# Reading a minibinder's interface with shikimate kinase

A leucine in a loop of *Bacillus cereus* shikimate kinase, our target, is met by side chains from all three helices of a 74-residue minibinder, our starting design.

Target sequence: MKSIYITGYMGAGKTTIGKALSKELHMDVIDTDQKIEEKQEKEIRDIFAEEGEMAFREYESEMLRSLPVENVIITTGGGIIEREENRKWMKENGTVVYLYCDPHVIAERLREDTTRPLFQKKDIDAFVMKFELRRAYYEEAHIHIDTTNKSVKQIMDELKEKINE

Starting binder: SGEEEAAVQRLIAKAFFQVLDEEGIKLESAEIGFFMFKFLYVPKRAAYEEVKDTGSFELLVERVRDVVRDHLSQ

Predicted starting complex, target first:
């Protein structure tokens, strides 16, 4: 089975859905951000602070190309779709799934999350704007699932149906 | 230049993450790009501009701390 790339904005449920799909299909799930940190032996924040964002984006592209093209579910960082080479690689080598969630709904969830004290109401417009700048790139995916206000079961039922088409 | 701007961004990032550590704030990997370049970037850059001629990283941290605490207090 071709590898499945799960894309979407931060807070769209990529990790949760990736784990659920892993159990359903009996496929390993790999997260690109986690693998970058493991390979570089550095946290992403330290890559940004010590080497800069451009270095992180190169690591991201390299990691993507190094992962298996069969029998793996790959959860990706929200910005992975900004580079044309990454979008092209994923479309040519696997099934690309875009998990859409209304960015206002995501923003409200983040604002209400007491473990994330930096995200506040005054940040919502910037959050939505960054999503809109990325939207067309996400929409290049083979499969689009609107996750807004849906249960994991509802999302999984839709995703399984579209993967088998 | 692009190289000089990248160096400035790295200094701001170092100061910012030091402040977050002091405040006990952890960011998920997905949040980092946001808080570096979208949220609080203008105030953090202004903090850098106020103190860049001093050459003092400690003063930059002090000013970035003010930015973060003001944001948290709203």
């Amino acid at each position: 089975m071709k590898s499945i790339y799960i894309t979407g904005y931060m807070g769209a449920g990529k990790t949760t859905i990736g784990k659920a799909l892993s159990k359903e299909l009996h496929m390993d799930v790999i997260d690109t951000d986690q693998k970058i940190e493991e390979k570089q032996e550095k946290e992403i924040r330290d890559i940004f602070a010590e080497e800069g964002e451009m270095a992180f984006r190169e690591y991201e592209s390299e990691m993507l190309r190094s992962l298996p093209v069969e029998n793996v579910i790959i959860t990706t960082g929200g910005g992975i779709i900004e580079r044309e080479e990454n979008r092209k690689w994923m479309k040519e080598n696997g099934t690309v799934v875009y998990l859409y969630c209304d960015p206002h709904v995501i923003a409200e969830r983040l604002r209400e999350d007491t473990t994330r004290p930096l995200f506040q109401k005054k940040d919502i417009d910037a959050f939505v704007m960054k999503f809109e700048l990325r939207r067309a790139y996400y929409e290049e995916a083979h499969i689009h699932i609107d996750t807004t206000n849906k249960s994991v079961k509802q999302i999984m039922d839709e995703l399984k149906e579209k993967i088998n088409e | 230049s692009g190289e000089e701007e990248a160096a400035v961004q790295r200094l701001i990032a170092k100061a910012f993450f030091q402040v977050l550590d002091e405040e006990g704030i952890k960011l998920e990997s997905a949040e980092i790009g946001f808080f570096m370049f979208k949220f609080l970037y203008v105030p953090k850059r202004a903090a850098y501009e106020e103190v860049k001629d001093t050459g003092s990283f400690e003063l930059l941290v002090e000013r970035v701390r003010d930015v973060v605490r003001d944001h948290l207090s709203q």

All structures and outcomes here come from computing and comparing modelled interfaces, not from measurement. Each mutant changes the binder and is judged against its parent, the best design so far.

## Phe17Trp

Is Phe17Trp likely to make the binder stickier?

Result: No, it is predicted to be far less sticky. In the binder's first helix, Phe17 rests against target Arg45. With tryptophan, the binder cannot be placed reliably, so there are no contacts to compare. The larger ring may not fit.

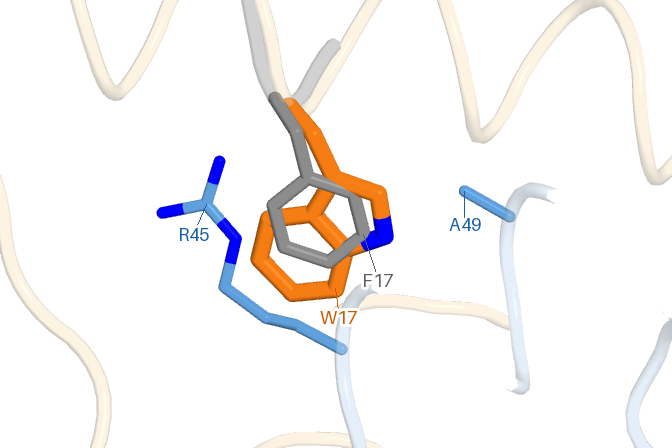
Phe17Trp near target Arg45 and Ala49, with the old side chain gray, the new one orange and target residues blue. Only one of the repeated predictions is pictured each time, with dashes for its possible hydrogen bonds; a bond that most other predictions lack is treated as absent in the text.

## Asp21Ser

Is Asp21Ser a neutral change for binding?

Result: No, it is predicted to be highly detrimental. One helical turn along, binder Asp21 forms a salt bridge with target Arg45. Serine is uncharged, and the mutant has no dependable docking position, suggesting that the charge pair helps anchor this helix.

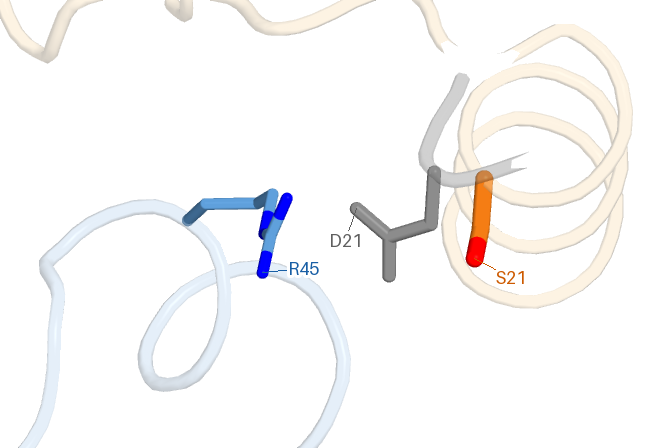
Asp21Ser beside target Arg45.

## Leu72Arg

What happens to binding if we go with Leu72Arg?

Result: Predicted binding gets weaker. Leu72, in the binder's third helix, touches target Pro117 and Leu118, the loop leucine we began with. Arginine keeps only Leu118, and new contacts elsewhere do not make up the difference. A charged side chain probably suits this nonpolar patch less well.

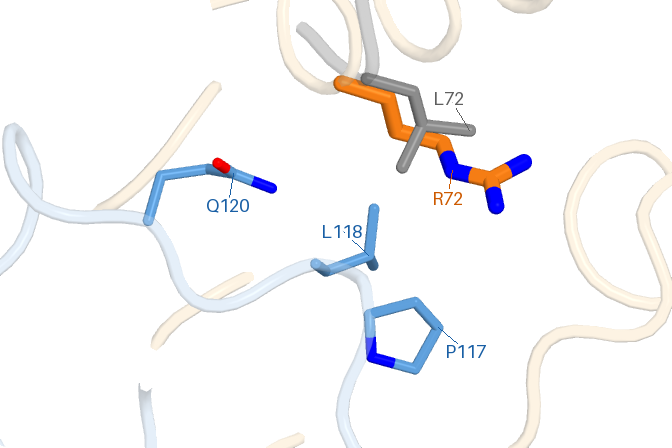
Leu72Arg with target Pro117, Leu118 and Gln120.

## Leu72Phe

Is the binder worse than its parent after Leu72Phe?

Result: Yes, it is expected to bind far worse. The ring still meets target Pro117 and Leu118, but neighboring binder His71 loses its hydrogen bond to target Asp123 and gains one to Gln120. Since phenylalanine is also hydrophobic, leucine's size and shape seem to matter here.

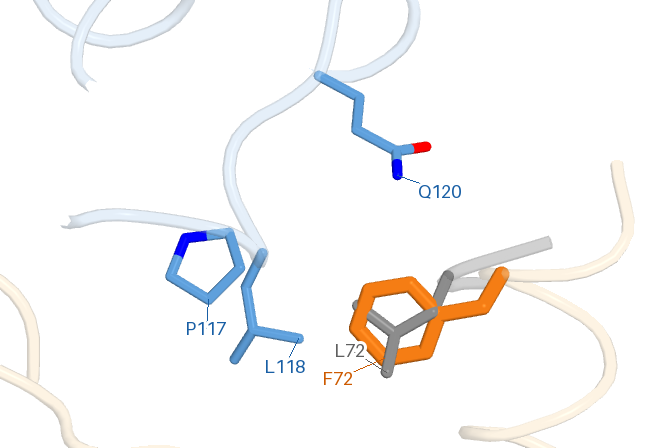
Leu72Phe with target Pro117, Leu118 and Gln120.

## Ser29Glu

Does Ser29Glu cost us anything in binding?

Result: Yes, much predicted binding is lost. Ser29, in a binder loop, hydrogen-bonds to target Asp33. Glutamate instead lies against target Ile44 and Glu37, where the like charges probably repel. Binder His71 also loses hydrogen bonds to target Lys122 and Asp123.

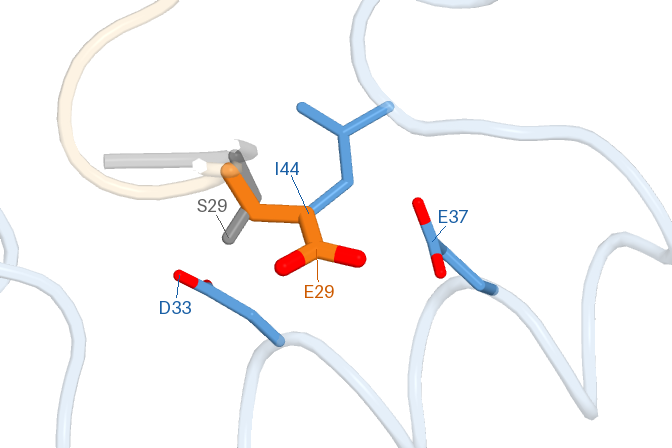
Ser29Glu among target Asp33, Glu37 and Ile44.

## Phe35Leu

Is Phe35Leu likely to tighten the binder's grip?

Result: No, the modelled grip is much looser. From the binder's second helix, Phe35 presses on target Leu118 and Phe119. Leucine makes no lasting contact, probably because it lacks the ring's reach. Binder Ser29 also lets go of target Asp33.

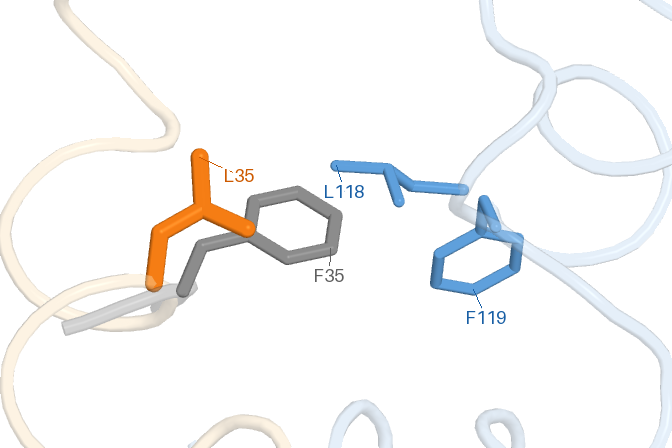
Phe35Leu facing target Leu118 and Phe119.

## His71Tyr

Is His71Tyr neutral as far as binding goes?

Result: No, it is computed to be detrimental. In the binder's third helix, His71 hydrogen-bonds to target Asp123 and the Leu118 backbone while lying against Gln120 and Lys122. Tyrosine does all this too, so these contacts do not explain the drop. Farther away, binder Ala13 and Phe34 lose target Ala49 and Phe127, respectively.

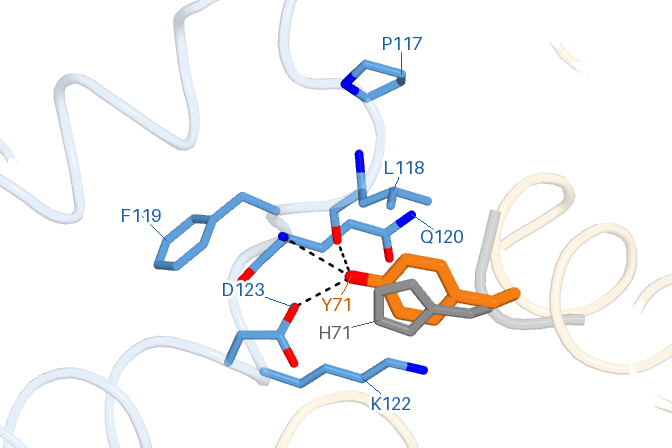
His71Tyr with target Leu118, Gln120, Lys122 and Asp123.

## Ile32Met

What happens to binding with Ile32Met?

Result: Predicted binding improves, and this mutant becomes the parent. Ile32, in the binder's second helix, sits against target Ile44, Arg45 and Phe48. With methionine the binder shifts, and the side chain occupies a different hydrophobic patch: target Met10, Phe119 and Phe127.

Binder Ala13 and Phe17 now reach target Phe48, and binder Glu23 forms a salt bridge with target Arg116, while binder Ser29 leaves target Asp33. The flexible, unbranched methionine may allow a better seating overall, so the gain need not come from its own contacts alone.

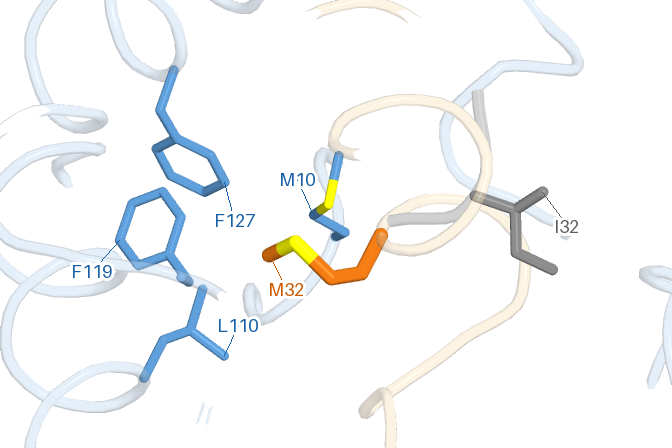
Ile32Met, with the old binder laid onto the new pose, near target Met10, Leu110, Phe119 and Phe127.

## Glu23Lys

Does Glu23Lys leave a worse binder than the parent?

Result: Yes, it is predicted to bind far worse. Glu23, in the binder's first helix, holds target Arg116 through a salt bridge and a backbone hydrogen bond. Lysine keeps neither, plausibly because the positive charges repel. The binder shifts, and its Ala13 and Phe17 come off target Phe48.

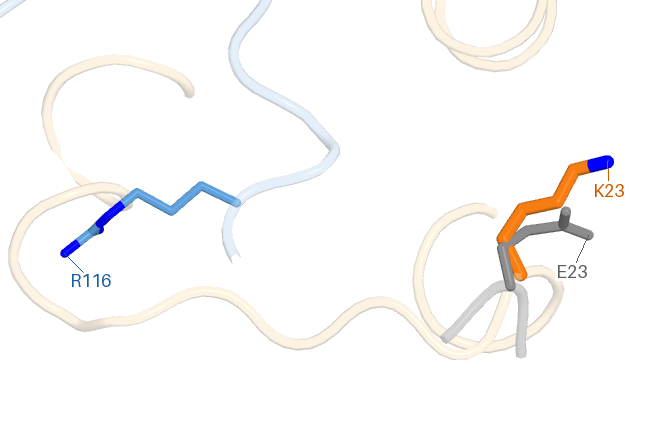
Glu23Lys near target Arg116.

## Leu59Ala

Does Leu59Ala cost any binding?

Result: No, predicted binding roughly holds, and the parent stays. Neither residue at this third-helix position steadily touches the target. The salt bridge from binder Glu23 to target Arg116 disappears, which suggests that Glu23Lys suffers from more than the loss of that bridge.

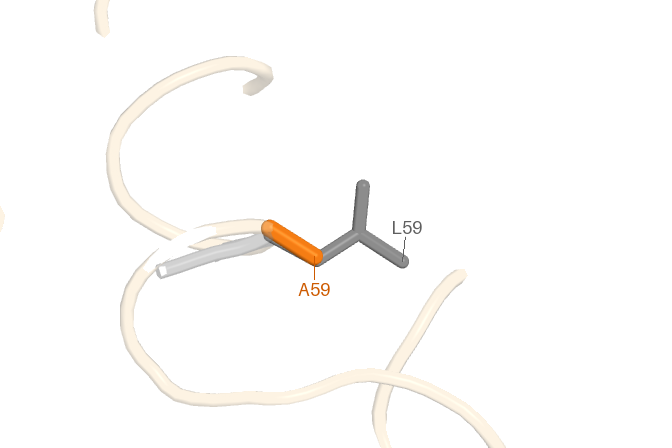
Leu59Ala, with no target residue close enough to draw.

## Ile25Ala

Is Ile25Ala likely to make the binder stickier?

Result: No, it is expected to be much less sticky. Ile25, in a binder loop, leans on target Leu118, whereas alanine only grazes Leu118 and Arg116. Binder Leu27 also loses touch with that leucine, and binder His71 loses its bond to the leucine's backbone. Isoleucine's bulk appears to support the whole cluster.

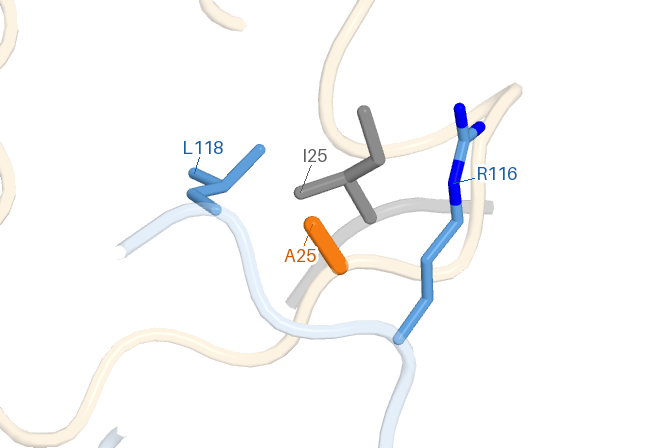
Ile25Ala beside target Arg116 and Leu118.

## Lys14Met

Is Lys14Met a neutral change?

Result: No, it is detrimental to predicted binding. In the parent's first helix, Lys14 only brushes target Ala49. Methionine settles against it, while binder Phe35 loses target Lys130. These contacts offer no clear explanation, but they show that added local packing does not guarantee a gain.

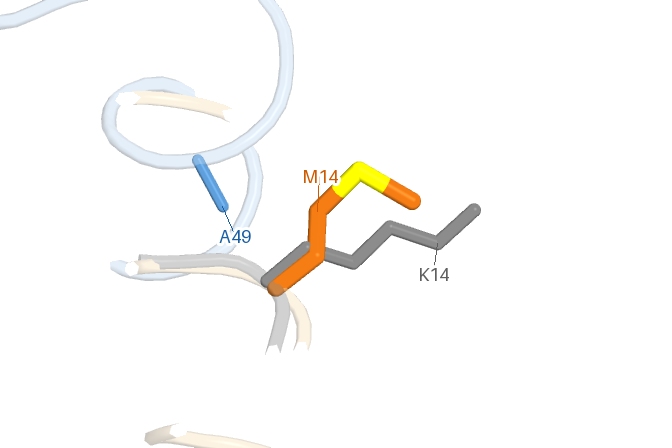
Lys14Met next to target Ala49.

## His71Ile

What happens to binding if we choose His71Ile?

Result: Modelled binding gets much weaker. The hydrogen bonds from binder His71 to target Leu118, Lys122 and Asp123 vanish, leaving isoleucine touching only target Gln120. Its side chain cannot hydrogen-bond, which may explain why this setback is larger than tyrosine's on the earlier parent.

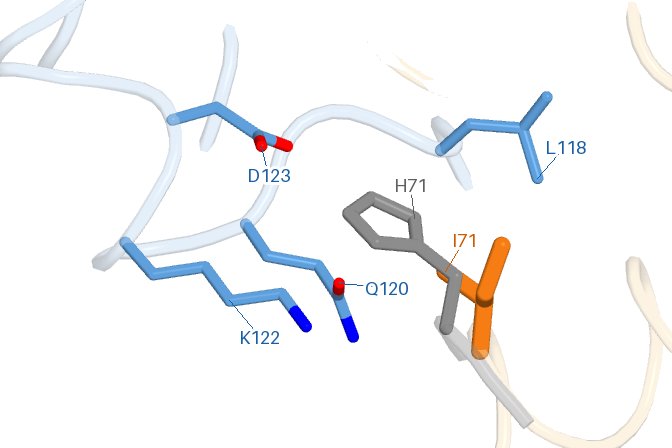
His71Ile with target Leu118, Gln120, Lys122 and Asp123.

## Phe39Val

Is the binder worse than its parent after Phe39Val?

Result: No, it is predicted to bind better and becomes the parent, keeping Ile32Met. Phe39, in the binder's second helix, lies against target Asp123 and Ala126, which valine scarcely reaches. No new contact accounts for the gain. Perhaps a bulky ring is awkward beside the charged aspartate.

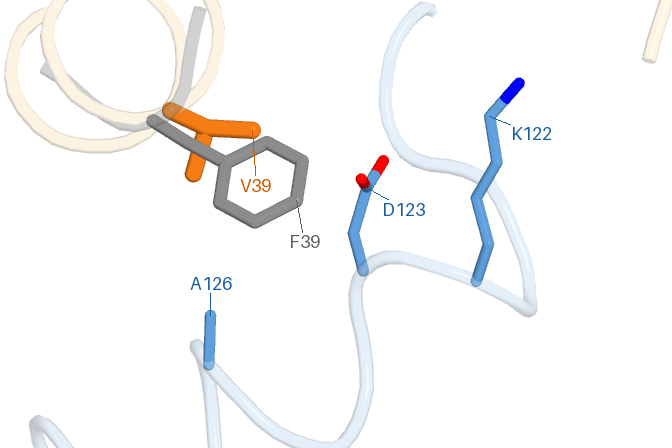
Phe39Val near target Lys122, Asp123 and Ala126.

## Val8Ile

Does Val8Ile cost us any binding?

Result: No, computed binding holds about level, and the mutation is not kept. Neither side chain at this first-helix position engages the target consistently. Binder Met32 picks up target Leu110, with no evident benefit.

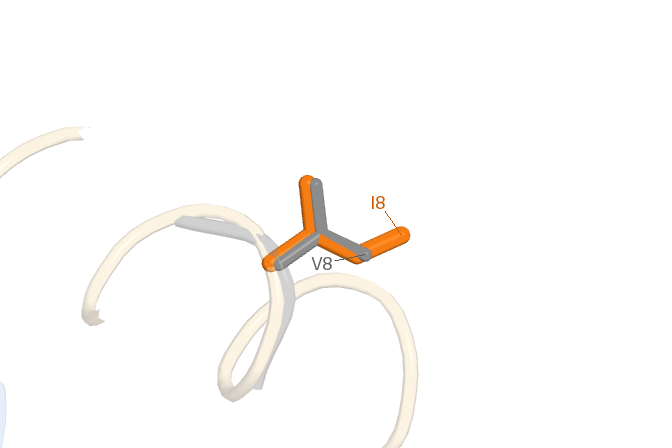
Val8Ile, with no target residue near enough to show.

## Ser1Gly

Is Ser1Gly likely to make the binder stickier?

Result: No, predicted binding is about unchanged, so the parent stays. The binder's first residue makes no stable contact with the target as either serine or glycine.

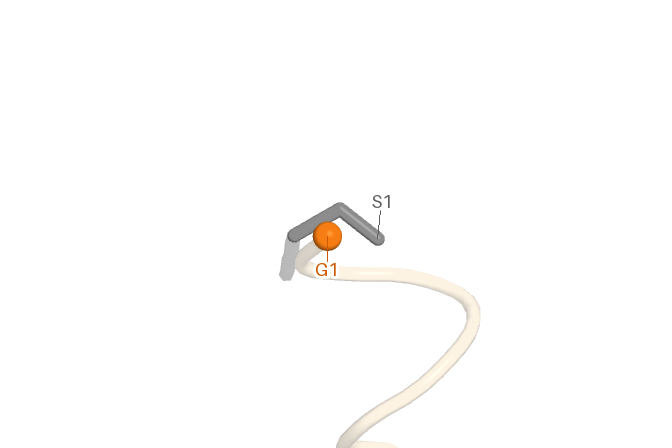
Ser1Gly, with no target residue within drawing range.

## Phe17Ile

Is Phe17Ile neutral for binding?

Result: Yes, it is predicted to be roughly neutral, and it is not carried forward. Binder Phe17 touches target Arg45 and Phe48, while isoleucine keeps only Arg45. Binder Lys14 gains target Ala49 and Glu50, and binder Leu20 loses target Leu118. This position seems to tolerate a smaller hydrophobic residue better than a larger one, although the tryptophan mutant has a different parent.

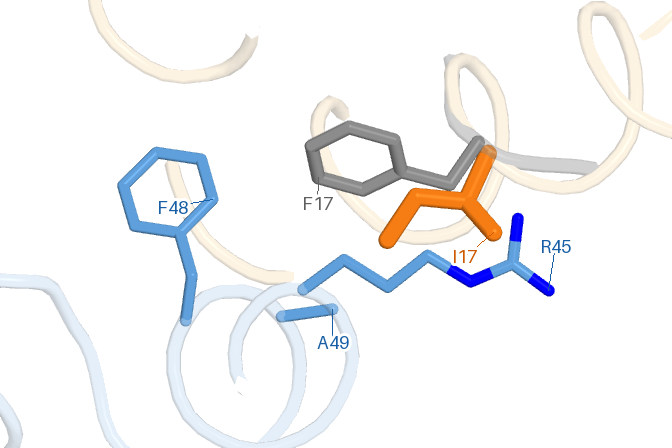
Phe17Ile with target Arg45, Phe48 and Ala49.

## Ile32Met + Phe39Val

The best design overall carries Ile32Met + Phe39Val. Its interface is modelled with confidence, and its predicted binding is far better than the starting design's.

Final binder: SGEEEAAVQRLIAKAFFQVLDEEGIKLESAEMGFFMFKVLYVPKRAAYEEVKDTGSFELLVERVRDVVRDHLSQ

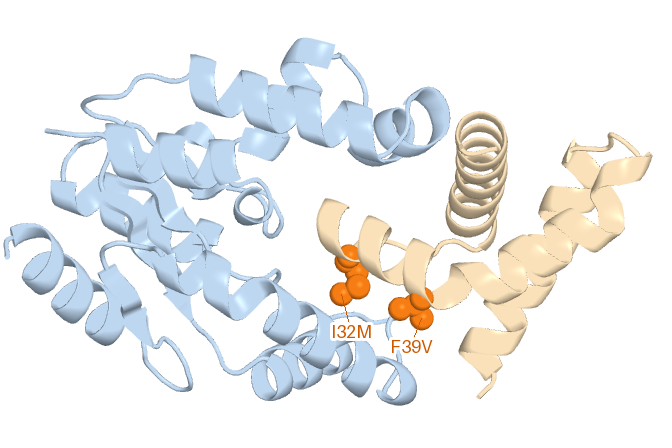
The whole final complex, with the target pale blue, the binder pale orange and the Ile32Met + Phe39Val side chains as orange spheres.

## What this target wants

The predictions favor hydrophobic side chains around target Leu118 and Phe119, notably binder Ile25, Phe35 and Leu72. Alongside them, they favor histidine at binder position 71, hydrogen-bonded to the target's loop backbone and Asp123. Target Arg45 is well served by an acidic residue at binder position 21 and by phenylalanine or isoleucine at 17, while binder Glu23 suits target Arg116.

On the binder's second helix, the predictions prefer flexible methionine at 32, reaching target Met10, Phe119 and Phe127, and compact valine at 39. In that pose, binder Glu31 pairs with target Arg57 and Arg134, and binder Phe34 sits among target Ile44, Phe48 and Phe56, though no mutant tests either.

The predictions disfavor shrinking binder positions 25 or 35, putting larger rings at 17 or 71, placing phenylalanine or arginine at 72, and making 14 or 71 nonpolar. They also argue against removing the charge at 21 or bringing like charges toward the target at 23 or 29. The mutations tried away from the interface, at 1, 8 and 59, make little predicted difference.